Designing a nanobody against a bacterial YCII-related domain-containing protein

Target sequence: MKKFLVLYQSTVPASEQMRHATPEQAKAGMDAWMSWAGRVGSGIVDMGSPVAAAAKLTGQDQIGAGNSQVGGYSILQAESKDALMGLLKNHPHFMAPGASIEVFEFLPMPGM

Starting nanobody, numbered sequentially along the chain: EVQLVESGGGLVQAGGSLRLSCVASGITIGDHFMAWYRQPPGNERDWVATIRGGGSVTADSVKGRFTVSRDNAKNTLYLQMNSLEPEDTATYYCWDLNSRIWGQGTLVTVSS

Folding the sequences together gives this model.
Amino acid sequence: MKKFLVLYQSTVPASEQMRHATPEQAKAGMDAWMSWAGRVGSGIVDMGSPVAAAAKLTGQDQIGAGNSQVGGYSILQAESKDALMGLLKNHPHFMAPGASIEVFEFLPMPGM
Amino acid sequence: EVQLVESGGGLVQAGGSLRLSCVASGITIGDHFMAWYRQPPGNERDWVATIRGGGSVTADSVKGRFTVSRDNAKNTLYLQMNSLEPEDTATYYCWDLNSRIWGQGTLVTVSS
Repeated sequence: MKKFLVLYQSTVPASEQMRHATPEQAKAGMDAWMSWAGRVGSGIVDMGSPVAAAAKLTGQDQIGAGNSQVGGYSILQAESKDALMGLLKNHPHFMAPGASIEVFEFLPMPGM
Repeated sequence: EVQLVESGGGLVQAGGSLRLSCVASGITIGDHFMAWYRQPPGNERDWVATIRGGGSVTADSVKGRFTVSRDNAKNTLYLQMNSLEPEDTATYYCWDLNSRIWGQGTLVTVSS
């Protein structure tokens, strides 16, 4: 099994999407994510969390505002990248504005 | 030792009801992401229902008939199954995503 960091990106910050969602929209979104997670099952290592861009450090003394489009993450596992793409098919994140999903394979660590 | 132990399975007539229990030991389930799956004889394991702190979802095939719940004081996950059909015959498994542990299963047989 290989592990993957999955970043959920949108052109609208997750906090703004959540703030503007009606209760019906929020429930529908949560239900879609829970249904996706149930179908994937053991392929999920960490369901993740919504996140907001907080800060960007671009040097030892320079702290700027975060401007990443990342609004959430998950950690998934699969036999291959192709198998992982199958787990992401019809993912509920694609309903978000300007949605994209970026996938990164975990590299082996020394002594692990 | 961390374990999930399912119970409550058995033989029941079509139209009947059963309540399955999944008792956790060695961990506290709290508001863990947990799910029920079932494996019909000779078939793949299918997702049935998922629960997480703020709500639950069920697969379309059992919607309106099955309800997932939990009692944190008893460290127990439940599956209430109503209006049972012969097609519901399967071994039912509980899954805890947070600990990544499966139960050993409980057999439900629904006679016509």

All structures and effects on binding described here were computed, and none has been checked by experiment.

1. Ile51→Leu/Val57→Ile was strongly disfavored by the calculation relative to the starting design. In the binder's CDR2, Ile51 had grazed target Met34, while Val57 had rested against Asp31 and Met34 on a target helix. The variant could not be placed reliably on the target. Even conservative substitutions change side-chain shape, but either could have been responsible, and the starting sequence remained the working design.

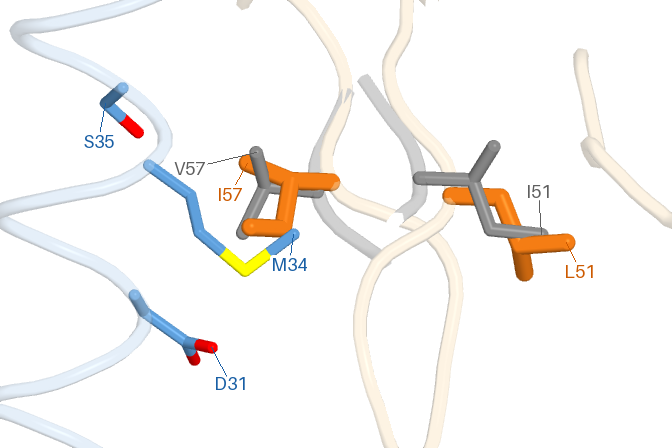
Ile51→Leu/Val57→Ile laid onto the earlier pose near target Asp31, Met34 and Ser35, with old side chains gray, new ones orange and target residues blue. In every panel, a dashed line is a polar contact in that particular model; the text counts only contacts that most of the models share.

2. With Val57→Leu/Leu97→Met, predicted affinity was much lower. Binder Val57 had lain against the target helix, and Leu97 in CDR3 against Ile44 in a target loop. Both replacements were hydrophobic, yet no dependable binding arrangement emerged. Altering two separate contact sites at once left the cause unresolved, and the pair was dropped.

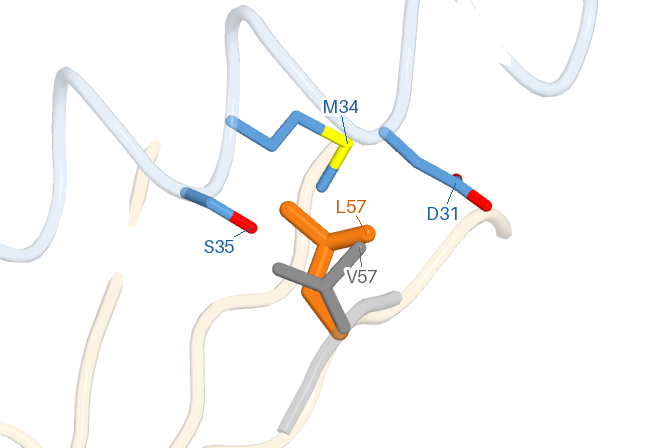
Val57→Leu on the earlier pose, beside target Asp31, Met34 and Ser35.

3. Ser56→Thr made essentially no difference to predicted affinity. Serine and threonine at this CDR2 position both only brushed target Asp31 and Met34. The added methyl group apparently found room but nothing useful to do, and Ser56 stayed.

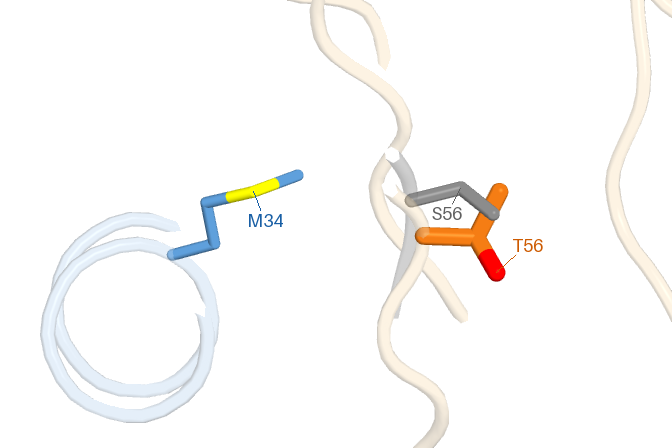
Ser56→Thr beside target Met34.

4. Phe33→Asp/Ser56→Phe was far inferior by the score. Phe33 in the binder's CDR1 had leaned on target Ala37 and Met47, whereas Ser56 had made only marginal contact. The variant's placement was uncertain. A carboxylate is costly to bury against nonpolar groups, and a ring at position 56 might have caused crowding, but these explanations could not be separated. Neither substitution was kept.

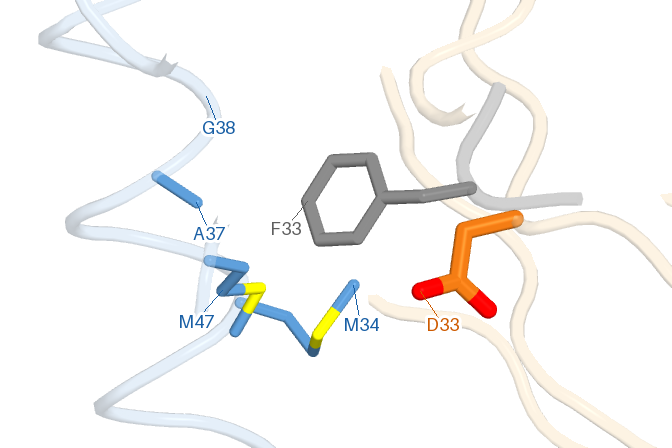
Phe33→Asp with target Met34, Ala37, Gly38 and Met47.

5. Arg52→Phe was expected to hurt binding greatly and was rejected. Arg52 in CDR2 had only skimmed target Met34, yet the variant had no trustworthy position on the target. So light a contact did not explain so large a loss.

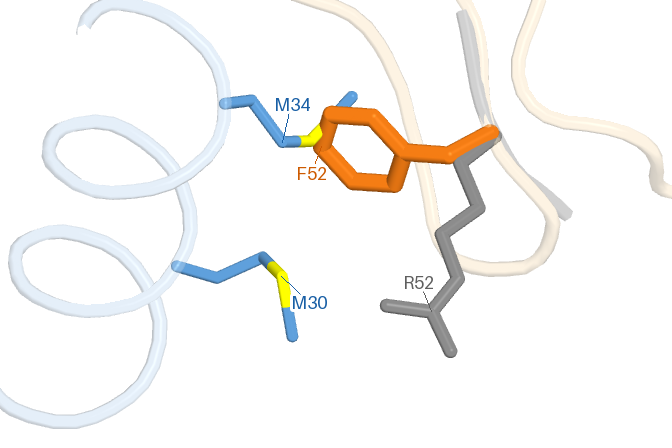
Arg52→Phe on the earlier pose, near target Met30 and Met34.

6. Gly54→Asp raised predicted affinity and was carried into the working design. Neither residue at this CDR2 position made consistent contact with the target. Elsewhere, binder Leu97 gained contact with target Met47 and binder Arg100 with target Val45, while binder Phe33 lost touch with target Ala37. The benefit therefore seemed indirect. Replacing a flexible glycine may have changed the loop's shape and how the nanobody sat.

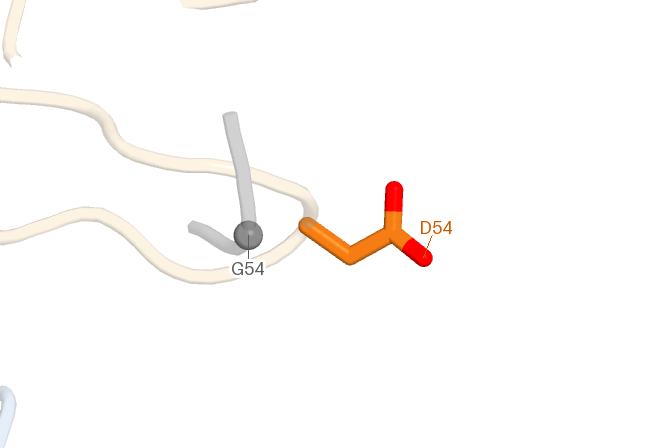
Gly54→Asp, with no target residue near enough to be drawn.

7. The calculation heavily disfavored Arg52→Glu/Ser56→Gly. In the working design, binder Arg52 lightly touched target Met30 and Met34, and Ser56 lightly touched target Asp31 and Met34. No reliable complex was obtained for the variant. Reversing a charge near an acidic target residue or loosening CDR2 with a glycine could each have contributed, and both were discarded.

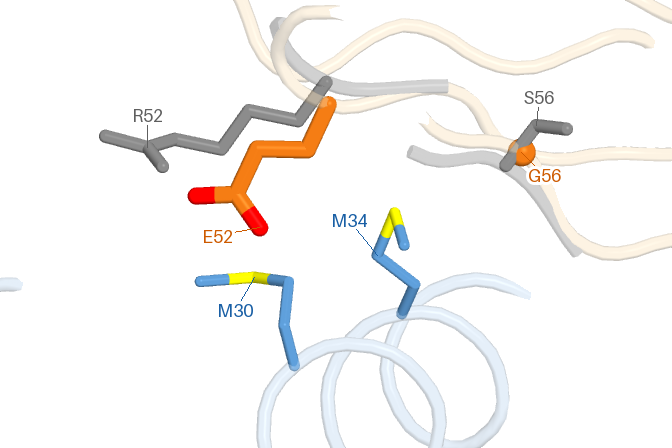
Arg52→Glu/Ser56→Gly on the earlier pose, with target Met30 and Met34.

8. Leu97→Lys lowered predicted affinity sharply. Binder Leu97 had nestled against target Ile44 and Met47, and with lysine the model no longer settled on a convincing arrangement. Because this substitution came alone, the loss could be assigned to position 97. The likely reason was that a hydrophobic patch offers a charged amine nothing in exchange for the water it gives up. Leucine was retained.

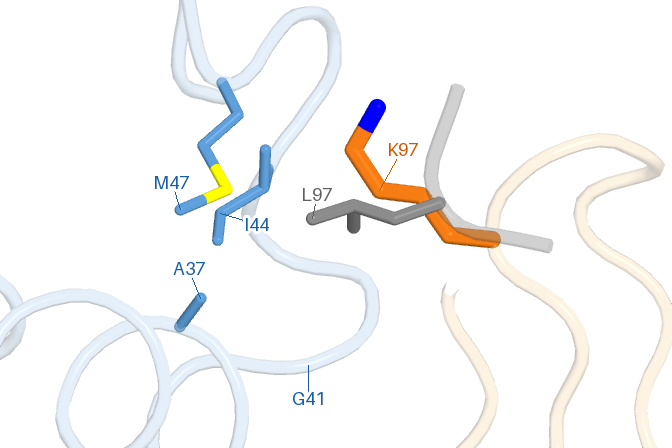
Leu97→Lys among target Ala37, Gly41, Ile44 and Met47.

9. Ser56→Leu was inferior by the score and was not adopted. The binder's serine had grazed target Asp31 and Met34, whereas leucine grazed only Met34. Set beside the neutral threonine of step 3, this suggested that the position accepted a small side chain more readily than a larger, nonpolar one with little to lie against.

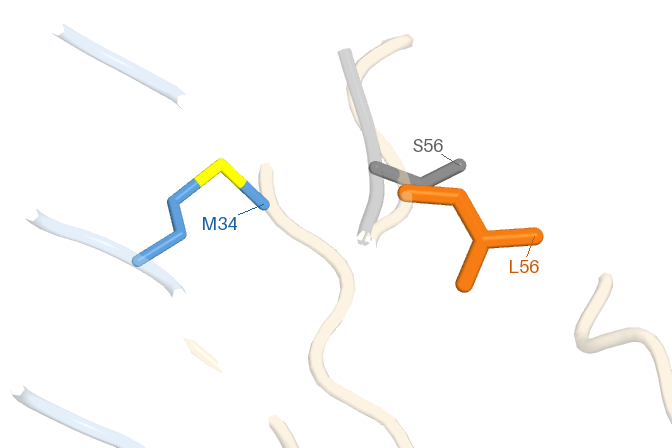
Ser56→Leu next to target Met34.

10. Phe33→Met was favored by the calculation and joined Asp54 in the working design. By this stage, the binder's phenylalanine contacted target Met30, Met34 and Met47, while the methionine kept only Met47. The contacts alone thus did not account for the gain. Possibly a flexible nonpolar chain fitted more comfortably than a rigid ring, since touching more residues need not mean fitting better.

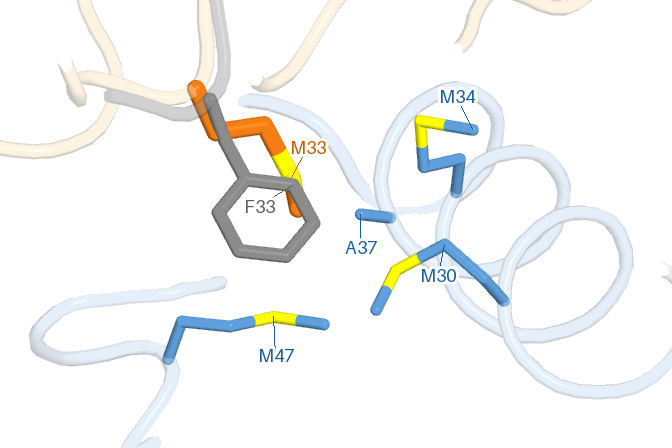
Phe33→Met with target Met30, Met34, Ala37 and Met47.

11. Predicted affinity was lower with Arg100→Lys. Arg100 in CDR3 had hydrogen-bonded to the backbone of target Ser42 and Ile44 and rested against Val45. Lysine still lay against Val45 and bonded to its backbone, but lost the original hydrogen bonds. As the charge was unchanged, the advantage of arginine probably lay in its broad guanidinium group, which can bridge neighboring backbone carbonyls. Arg100 was kept.

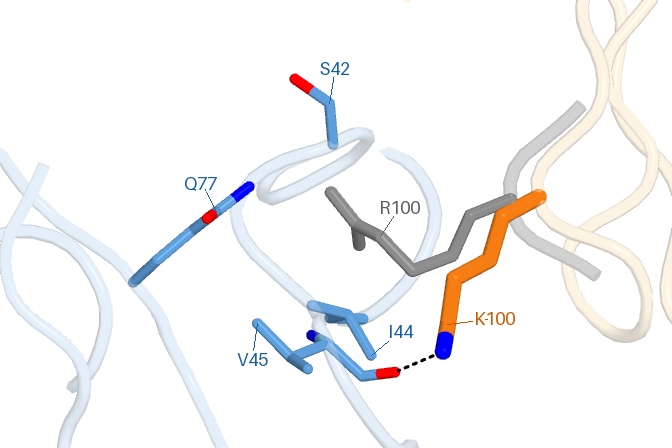
Arg100→Lys near target Ser42, Ile44, Val45 and Gln77.

12. Thr50→Pro/Arg100→Thr was expected to hurt binding severely. Thr50 in CDR2 had contacted target Met34, and Arg100 had secured the target loop. The variant could not be positioned with any certainty. Proline may have distorted the binder's backbone, and threonine was probably too short to reproduce the arginine's hydrogen bonds. Their separate costs remained unknown, and the working design stood.

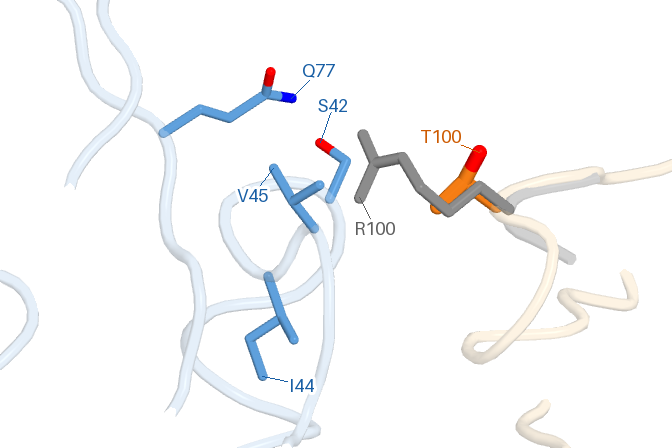
Arg100→Thr on the earlier pose, facing target Ser42, Ile44, Val45 and Gln77.

13. Val57→Ala/Arg100→Thr gave a far lower predicted affinity and was set aside. It shortened both the binder side chain lying against target Asp31 and Met34 and the one bonded to the target loop, and no credible binding arrangement remained. Sharing Arg100→Thr with step 12 made that substitution a suspect, but it was never examined alone.

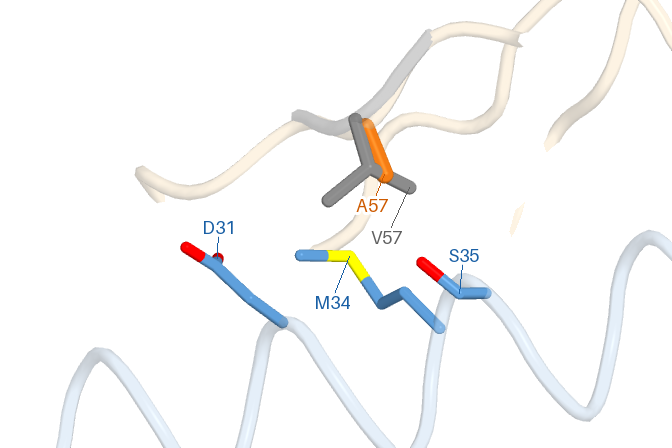
Val57→Ala on the earlier pose, beside target Asp31, Met34 and Ser35.

14. With Arg52→Phe/Gly55→Arg, predicted affinity was higher, and both substitutions entered the working design. Binder Arg52 and Gly55 had only brushed the target helix. Phe52 now lay against target Met34, while Arg55 stretched along target Lys27, Met30 and Met34 and formed a salt bridge with Asp31. These contacts apparently outweighed having its positive charge near Lys27. Arg52→Phe alone had been strongly disfavored in step 5, so its effect seemed to depend on context, which now included Met33 and Asp54 as well as Arg55. This step could not divide the credit within the pair.

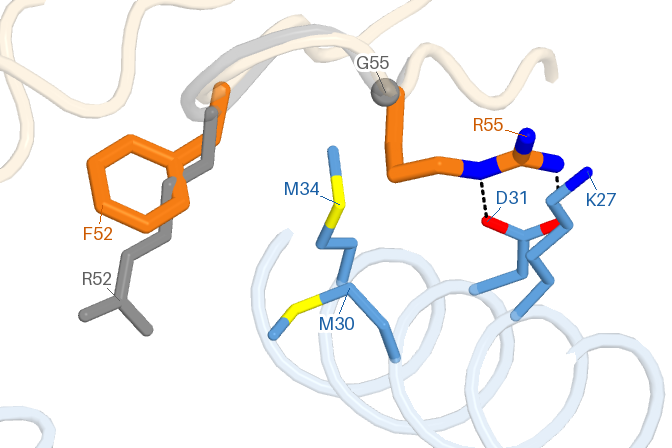
Arg52→Phe/Gly55→Arg with target Lys27, Met30, Asp31 and Met34.

15. Leu97→Phe left predicted affinity about level. The binder's leucine had contacted target Ile44, whereas the ring lay against target Ala37 and Gly41. Binder Met33, Phe52 and Val57 also picked up contacts with target Met47, Met30 and Ser35, respectively, without a net benefit. Together with step 8, this suggested that position 97 tolerated another nonpolar shape much better than a positive charge. Leu97 stayed.

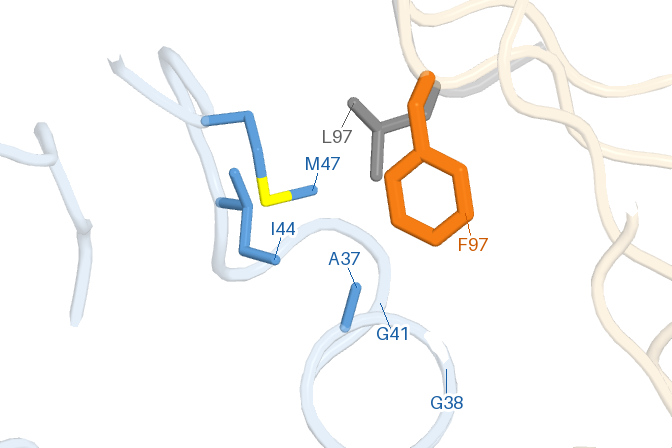
Leu97→Phe among target Ala37, Gly38, Gly41, Ile44 and Met47.

16. Arg55→Val was disfavored by the calculation. Valine preserved the binder's contacts with target Met30 and Met34, but lost the salt bridge to Asp31 and the contact with Lys27. Relief from the nearby like charge apparently did not compensate. This single substitution supported a contribution from arginine's reach and charge beyond simply covering the methionines, and Arg55 was retained.

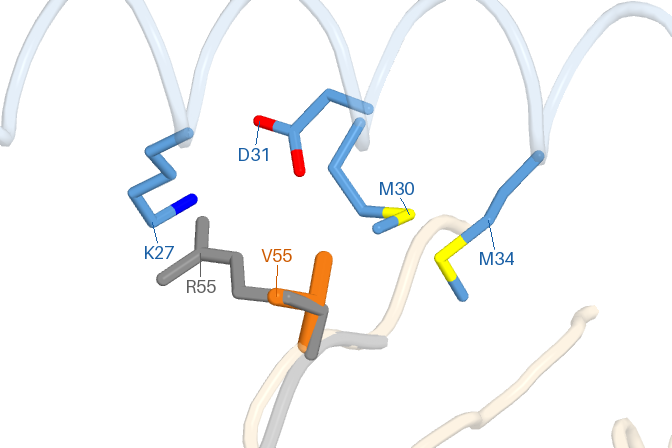
Arg55→Val alongside target Lys27, Met30, Asp31 and Met34.

17. Ser56→Ala was about even with the working design by the score. Both binder residues made only glancing contact with target Met34. The serine hydroxyl therefore appeared dispensable, consistent with a peripheral position suited to small side chains, and the substitution was not carried forward.

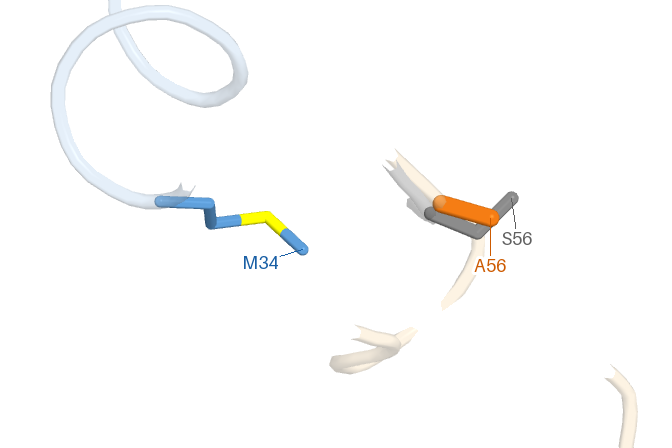
Ser56→Ala close to target Met34.

The best design overall was the one reached in step 14, carrying Phe33→Met/Arg52→Phe/Gly54→Asp/Gly55→Arg. Its predicted affinity was far higher than that of the starting nanobody, and its interface was modeled with confidence.

Final sequence: EVQLVESGGGLVQAGGSLRLSCVASGITIGDHMMAWYRQPPGNERDWVATIFGDRSVTADSVKGRFTVSRDNAKNTLYLQMNSLEPEDTATYYCWDLNSRIWGQGTLVTVSS

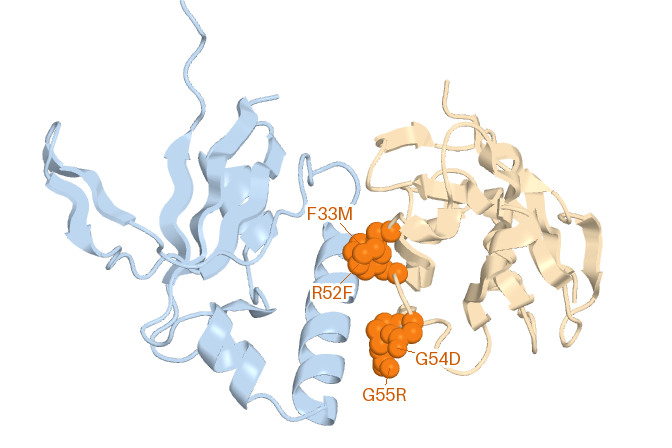
The whole final complex, with the target pale blue, the binder pale orange and the side chains that differ from the start shown as orange spheres.

The predictions favored a binder that covered both the target helix around Met34 and the loop following it. On the helix, binder Thr50, Phe52, Arg55 and Val57 gathered around target Met34, offering mostly nonpolar surface. Position 55 did best with a long, positive side chain able to cross the methionines and pair with target Asp31. Phenylalanine at 52 was favored only in the later context with Arg55. Every replacement of Val57 was disfavored, though always alongside another substitution.

Further along the target, binder framework residue Trp47 lay against Ser35 and Gly38, and Tyr37 hydrogen-bonded to the Gly38 backbone and contacted Gly41. In CDR3, Trp95 rested on target Ser42. These aromatic residues were never varied, so their roles rested on the modeled contacts alone. On the target loop, the calculation favored a hydrophobic residue at binder position 97, leucine or phenylalanine, and arginine at 100 to bond with the backbone of target Ser42 and Ile44. It also preferred methionine at binder position 33 and aspartate at 54, although neither held a steady target contact in the final model.

The predictions argued against lysine at binder positions 97 and 100, valine at 55 and leucine at 56, where small serine, threonine or alanine sufficed. Aspartate at 33, proline at 50, glutamate at 52 and threonine at 100 appeared only in strongly disfavored pairs, and so warranted caution without being individually ruled out.